The target is a HicB-like protein from Burkholderia ambifaria, the antitoxin of a toxin-antitoxin system. The binding site spans strands carrying the target's histidine and tryptophan side chains, the neighbouring loops and one face of a helix. The binder is a nanobody of 120 residues.

Target sequence: MSTIMEFPIAIHKDDGSVYGVTVPDIPGVHSWGETIEDAIKNTGVAIASHVKTLIDLGEDAGFTCSTIEELAGKPDYAGAVWALVKVDIPVSRMTGNLKS

Starting nanobody: QVQLVETGGGLVQAGGSLRLSCAASGNIANSVIMGWFRQAPGKQRELVAAIYLLGFTLYADSVKGRFTISRDNTKGSVYLQMNSLKPEDTAVYYCAALSPSSPTRFDEYWGRGTQVTVSS

Numbering runs sequentially along each chain and follows no antibody scheme. Every structure and outcome here is a computed prediction, not a laboratory measurement.

At the outset, the target's W32 is surrounded by the binder's I33, F37, L47, A50, A96 and L98. CDR2 rests against the helix around target A46, while CDR3 stretches from target V18 to Y77. Each step makes an edit to the template, the best design so far, and is judged against it.

The first step, A96N in CDR3, leaves the modelled interaction about where it was. Alanine packs against the target's W32, whereas asparagine finds no steady partner. Further along the loop, binder R105 loses its salt bridge to target D14 while F106 gains a backbone hydrogen bond to that residue, so gains and losses may cancel. The template keeps A96.

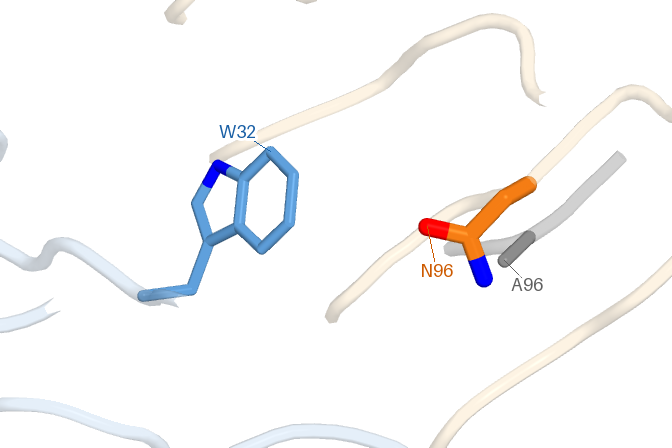
A96N beside target W32, with the old side chain in gray, the new one in orange and target residues in blue. Throughout, dashed lines are the polar contacts of just the one model drawn; the description keeps to bonds found in a majority of the models.

With E108Q, also in CDR3, the modelled interaction is essentially unchanged. Glutamate lies along the target's G16 to V18, hydrogen bonding to S17 and the loop backbone. Glutamine touches S17 and retains the bond to the V18 backbone, which suggests that the negative charge is dispensable. The edit is not adopted.

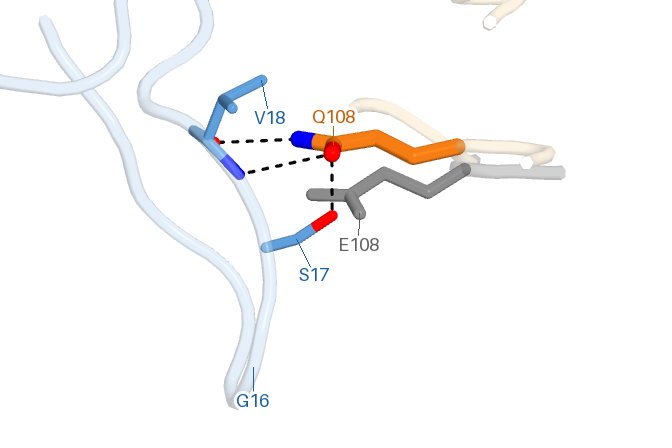
E108Q with target G16, S17 and V18.

L98Q makes the modelled interaction stronger. In CDR3, leucine packs against the target's V18 and W32, and glutamine keeps only the W32 contact. Meanwhile binder F56 reaches target V45, and binder P103 reaches Y77. The benefit may come from how the rest of the nanobody settles, since the edited residue gains no steady partner. This design becomes the template.

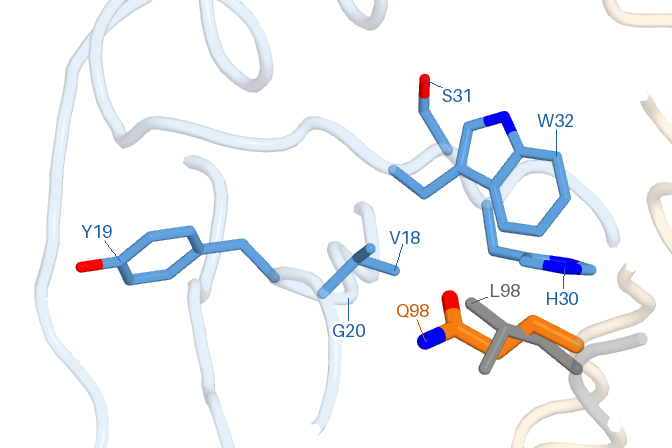
L98Q among target V18, H30, S31 and W32.

After G35R in CDR1, the modelled interaction is much weaker. Glycine only grazes the target's W32, and with arginine the nanobody has no reliably predicted placement. A long, charged side chain probably cannot fit where there was none, so glycine stays.

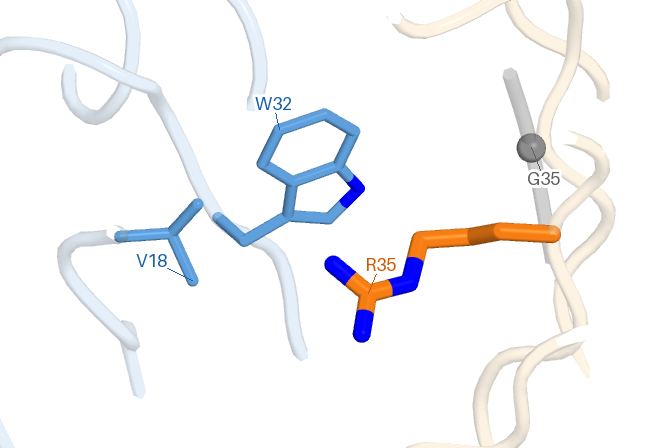
G35R near target V18 and W32.

E108T weakens the modelled interaction. Threonine packs against the target's V18 and W32 but gives up glutamate's hydrogen bond to the V18 backbone. The bond between binder Y52 and target S31 also disappears. A short side chain may offer too little packing to repay these losses, and the template is unchanged.

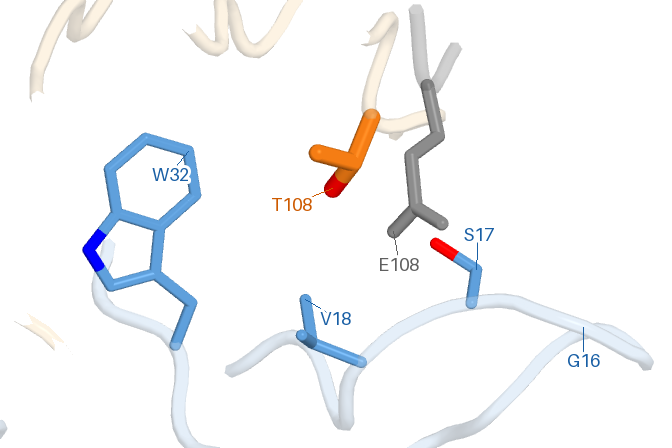
E108T with target G16, S17, V18 and W32.

The next step, M34F in CDR1, also gives a weaker modelled interaction. Methionine and phenylalanine both make only glancing contact with the target's W32, so the contacts do not explain the drop. The edit is discarded.

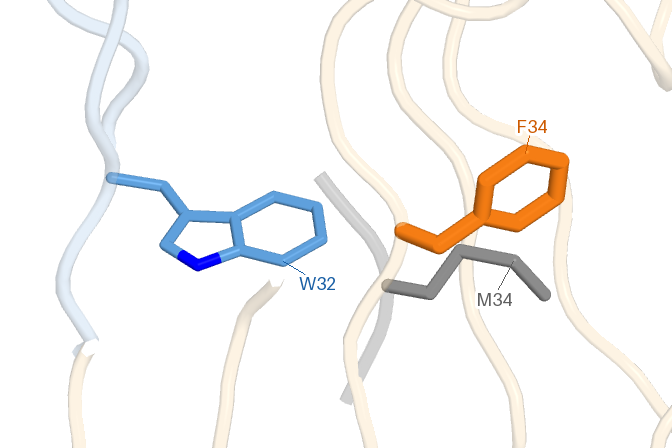
M34F near target W32.

When P100D is made in CDR3, the modelled interaction gets weaker. Proline's packing against the target's H30 is replaced by a hydrogen bond from aspartate. However, binder Y52 loses its bond to target S31, and binder P103 its backbone bond to T22. Proline restricts backbone motion and may help hold this loop in shape, so it is retained.

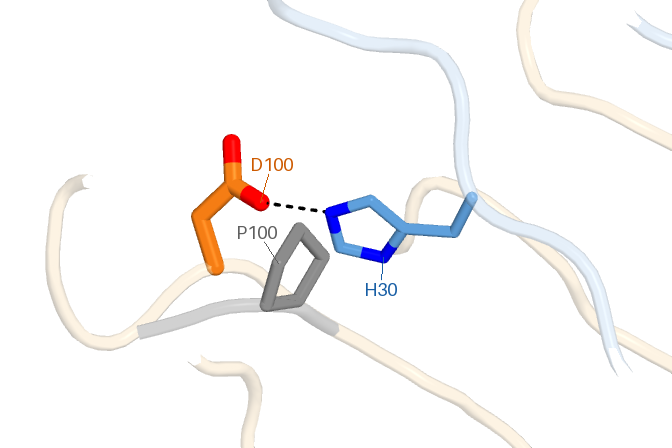
P100D beside target H30, with the old binder laid onto the new pose.

Y52I in CDR2 weakens the modelled interaction sharply. Tyrosine hydrogen bonds to the target's S31 and packs against both S31 and A46, linking strand and helix. Isoleucine has neither the ring nor the hydroxyl, and the prediction no longer settles on a trustworthy complex. Y52 remains.

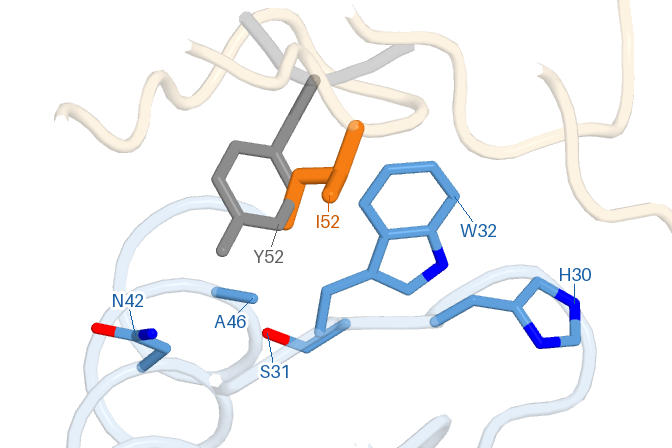
Y52I among target H30, S31, W32, N42 and A46.

Editing the binder's own CDR1 serine, S31A, leaves the modelled interaction weaker. Neither side chain touches the target steadily, yet binder P100 loses contact with target H30, and binder P103 loses its bond to T22. The effect looks indirect, perhaps through the shape of CDR1, and the template keeps serine.

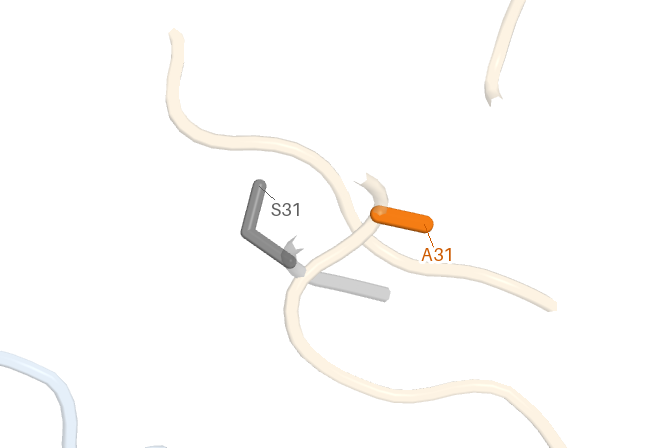
S31A in the binder, with no target residue close enough to be drawn.

With Y52N, the modelled interaction is far weaker, and the binder's position becomes uncertain. Asparagine can form hydrogen bonds, but it is probably too short to bridge the target's S31 and A46 as tyrosine does. Together with Y52I, this suggests that neither polarity nor hydrophobicity is enough without tyrosine's reach. The edit is dropped.

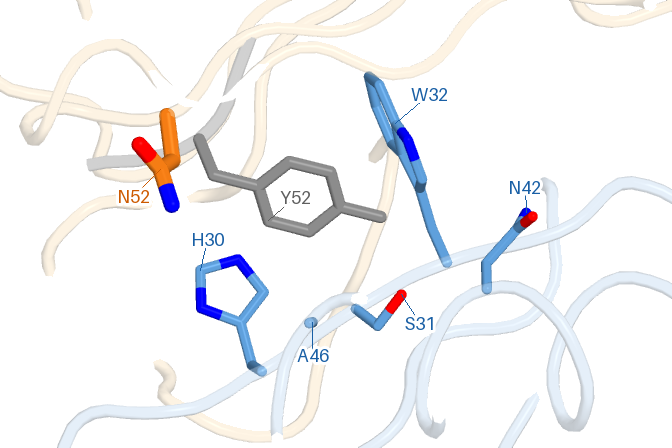
Y52N laid onto the earlier design's pose, with target H30, S31, W32, N42 and A46.

A96L makes the modelled interaction much weaker. Alanine sits against the target's W32, while the leucine variant yields no dependable arrangement of the two proteins. Similarly sized asparagine was tolerated, so bulk alone is an incomplete explanation. Leucine's branched, nonplanar end may be harder to fit than a flat amide. Alanine stays.

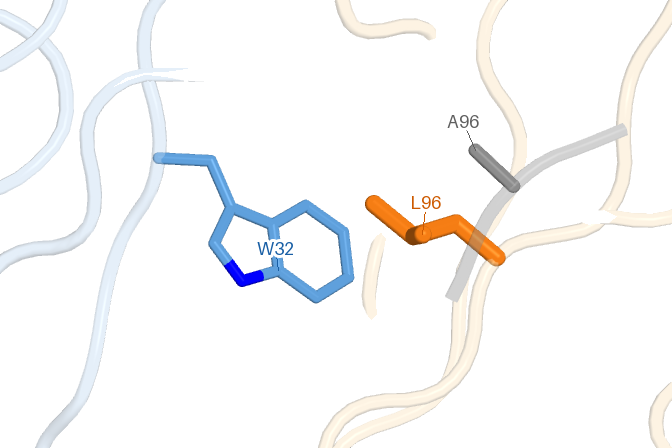
A96L beside target W32.

For T104Y in CDR3, the modelled interaction weakens greatly. Threonine packs against the target's H12, Y77 and A80, with hydrogen bonds to H12 and the D76 backbone. With tyrosine, no convincing complex emerges, possibly because its long ring and hydroxyl overfill this niche. The template keeps T104.

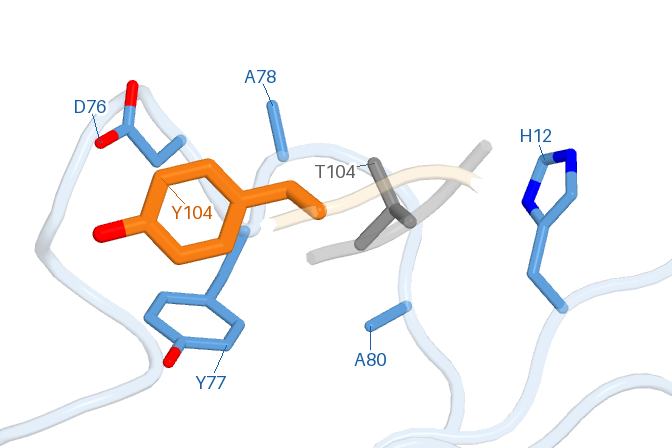
T104Y laid onto the earlier design's pose, with target H12, D76, Y77, A78 and A80.

M34Y strengthens the modelled interaction. Like methionine, tyrosine only brushes the target's W32, but its neighbours shift. The backbone of binder S31 now hydrogen bonds to target H30, and binder Q98 bonds to the backbone of target S31, although binder L47 loses contact with W32. Since phenylalanine did worse on the same template, the hydroxyl seems to matter, perhaps by organizing the binder's loops. Y34 joins Q98 in the template.

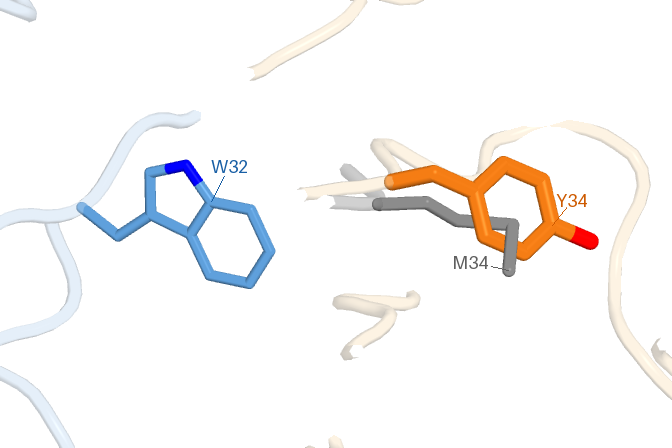
M34Y near target W32.

The reversion Q98L makes the modelled interaction far weaker. In this template, glutamine packs against the target's H30 and W32 and hydrogen bonds to H30 and the S31 backbone. Leucine retains only the W32 packing, and binder L54 also loses contact with target H50 and T53. An amide appears well suited to this spot, where polar groups lie beside an aromatic ring. Q98 is kept.

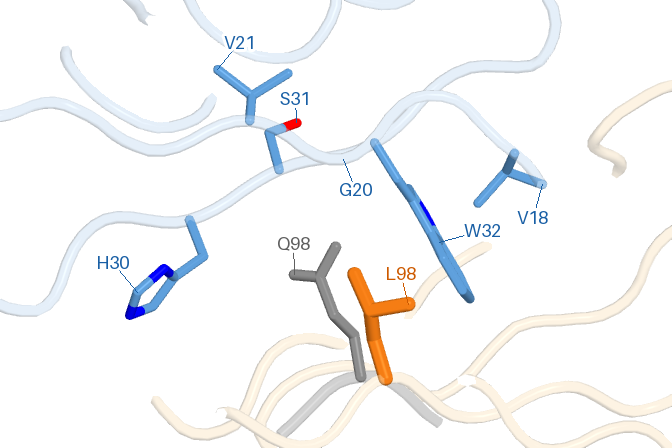
Q98L among target V18, G20, V21, H30, S31 and W32.

With S31D in the binder, the modelled interaction gets stronger. Serine and aspartate make the same backbone hydrogen bond to the target's H30, so the new charge has no evident partner across the interface. Elsewhere, binder I33 regains contact with target S31, and binder P103 recovers its bond to T22. Aspartate may favor a helpful CDR1 conformation, and it is carried forward.

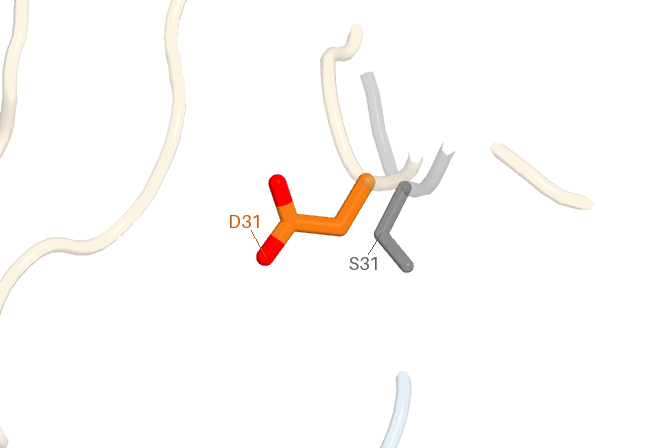
S31D in the binder, with no target residue near enough to be shown.

T104H produces no clear change in the modelled interaction. Threonine here packs against the target's H12 and Y77. Histidine keeps these contacts, adds A80 and hydrogen bonds to the backbone of D76 and A78. This smaller ring seems to fit where tyrosine did not, but extra contacts need not mean a better design. Threonine stays.

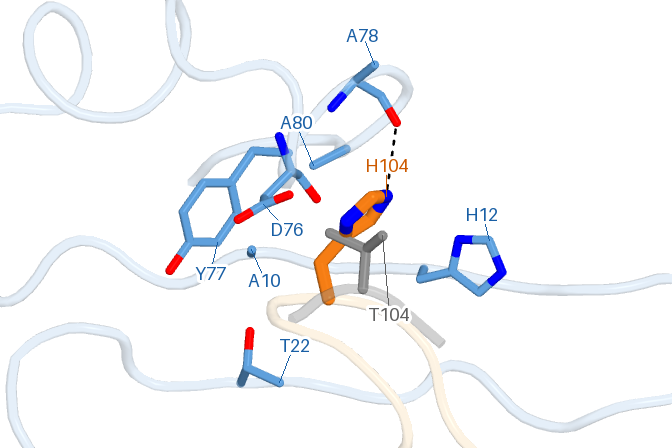
T104H with target H12, D76, Y77, A78 and A80.

L54I in the binder's CDR2 leaves the modelled interaction much weaker. Leucine lies against the target's helix at H50, T53 and L54, whereas isoleucine reaches only T53. The adjacent binder L53 also loses contact with target G28. The two side chains are isomers, so shape is the likely cause, with isoleucine branching closer to the backbone. The edit is set aside.

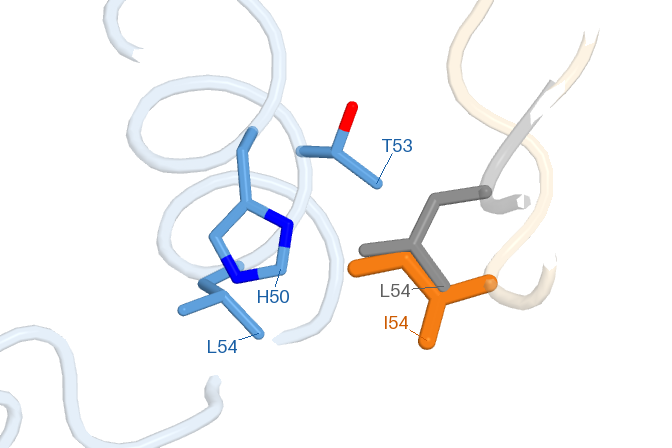
Binder L54I against target H50, T53 and L54.

After D31I, the modelled interaction weakens markedly. The binder's backbone hydrogen bond to target H30 vanishes, and isoleucine makes no lasting contact of its own. In CDR2, Y52, L53 and F56 lose packing against the target's S31, G28 and V45, respectively. As with alanine, a nonpolar residue here may unsettle the loops, so D31 remains.

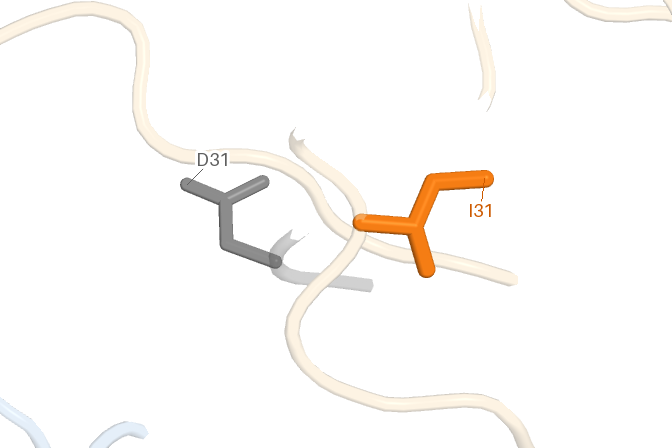
D31I in the binder, with no target residue within drawing distance.

E108Y makes the modelled interaction stronger. In this template, glutamate only skims the target's G16 to V18, while tyrosine packs against S17, V18 and W32. Binder R105 also gains a hydrogen bond to the backbone of target A78, although binder P103 loses its hold on T22, D76 and Y77. A broad ring plausibly covers this largely nonpolar patch better than threonine did on an earlier template. The edit is adopted.

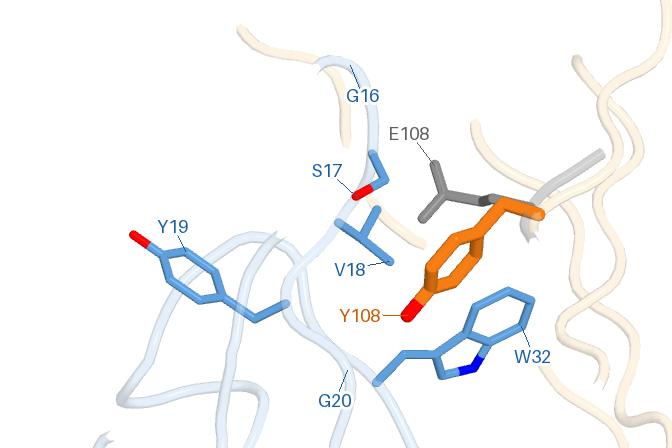
E108Y with target S17, V18, Y19, G20 and W32.

The best design overall combines S31D, M34Y, L98Q and E108Y. Its modelled interaction is far stronger than that of the starting nanobody, and its interface is predicted with confidence.

Final nanobody: QVQLVETGGGLVQAGGSLRLSCAASGNIANDVIYGWFRQAPGKQRELVAAIYLLGFTLYADSVKGRFTISRDNTKGSVYLQMNSLKPEDTAVYYCAAQSPSSPTRFDYYWGRGTQVTVSS

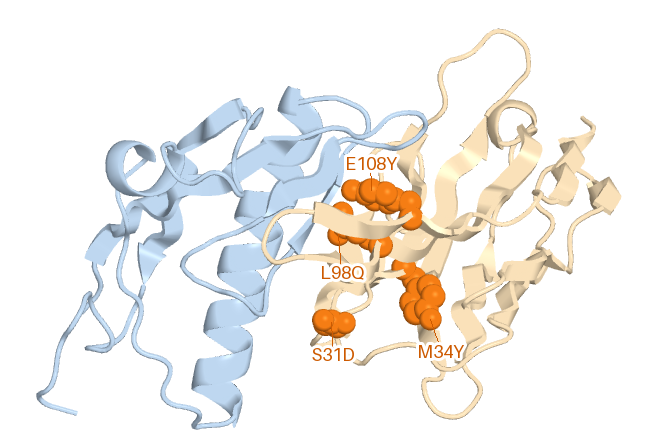
The final complex, with the target in pale blue, the binder in pale orange and side chains that differ from the start as orange spheres.

For this target, the predictions favor close packing around W32 and V18, combined with hydrogen bonds to H30 and S31. The binder's I33, F37, A50 and A96 cover the tryptophan, an aromatic Y108 extends that cover to V18, and F106 and P100 lie against H30. On the polar side, the predictions favor an amide at binder position 98 and tyrosine at 52. The target's helix is met by the binder's nonpolar L54, F56 and L58, with leucine preferred to isoleucine at 54. Toward the edges, binder R45 and R105 pair with target E34 and D14, though neither arginine was edited, and position 104 accepts threonine or histidine.

Positions with little side-chain contact matter too, with the predictions favoring aspartate at binder position 31 and tyrosine at 34. They disfavor nonpolar residues at 31, phenylalanine at 34, arginine at 35, leucine at 96 or 98, tyrosine at 104, threonine at 108, and the tested replacements for Y52 and P100.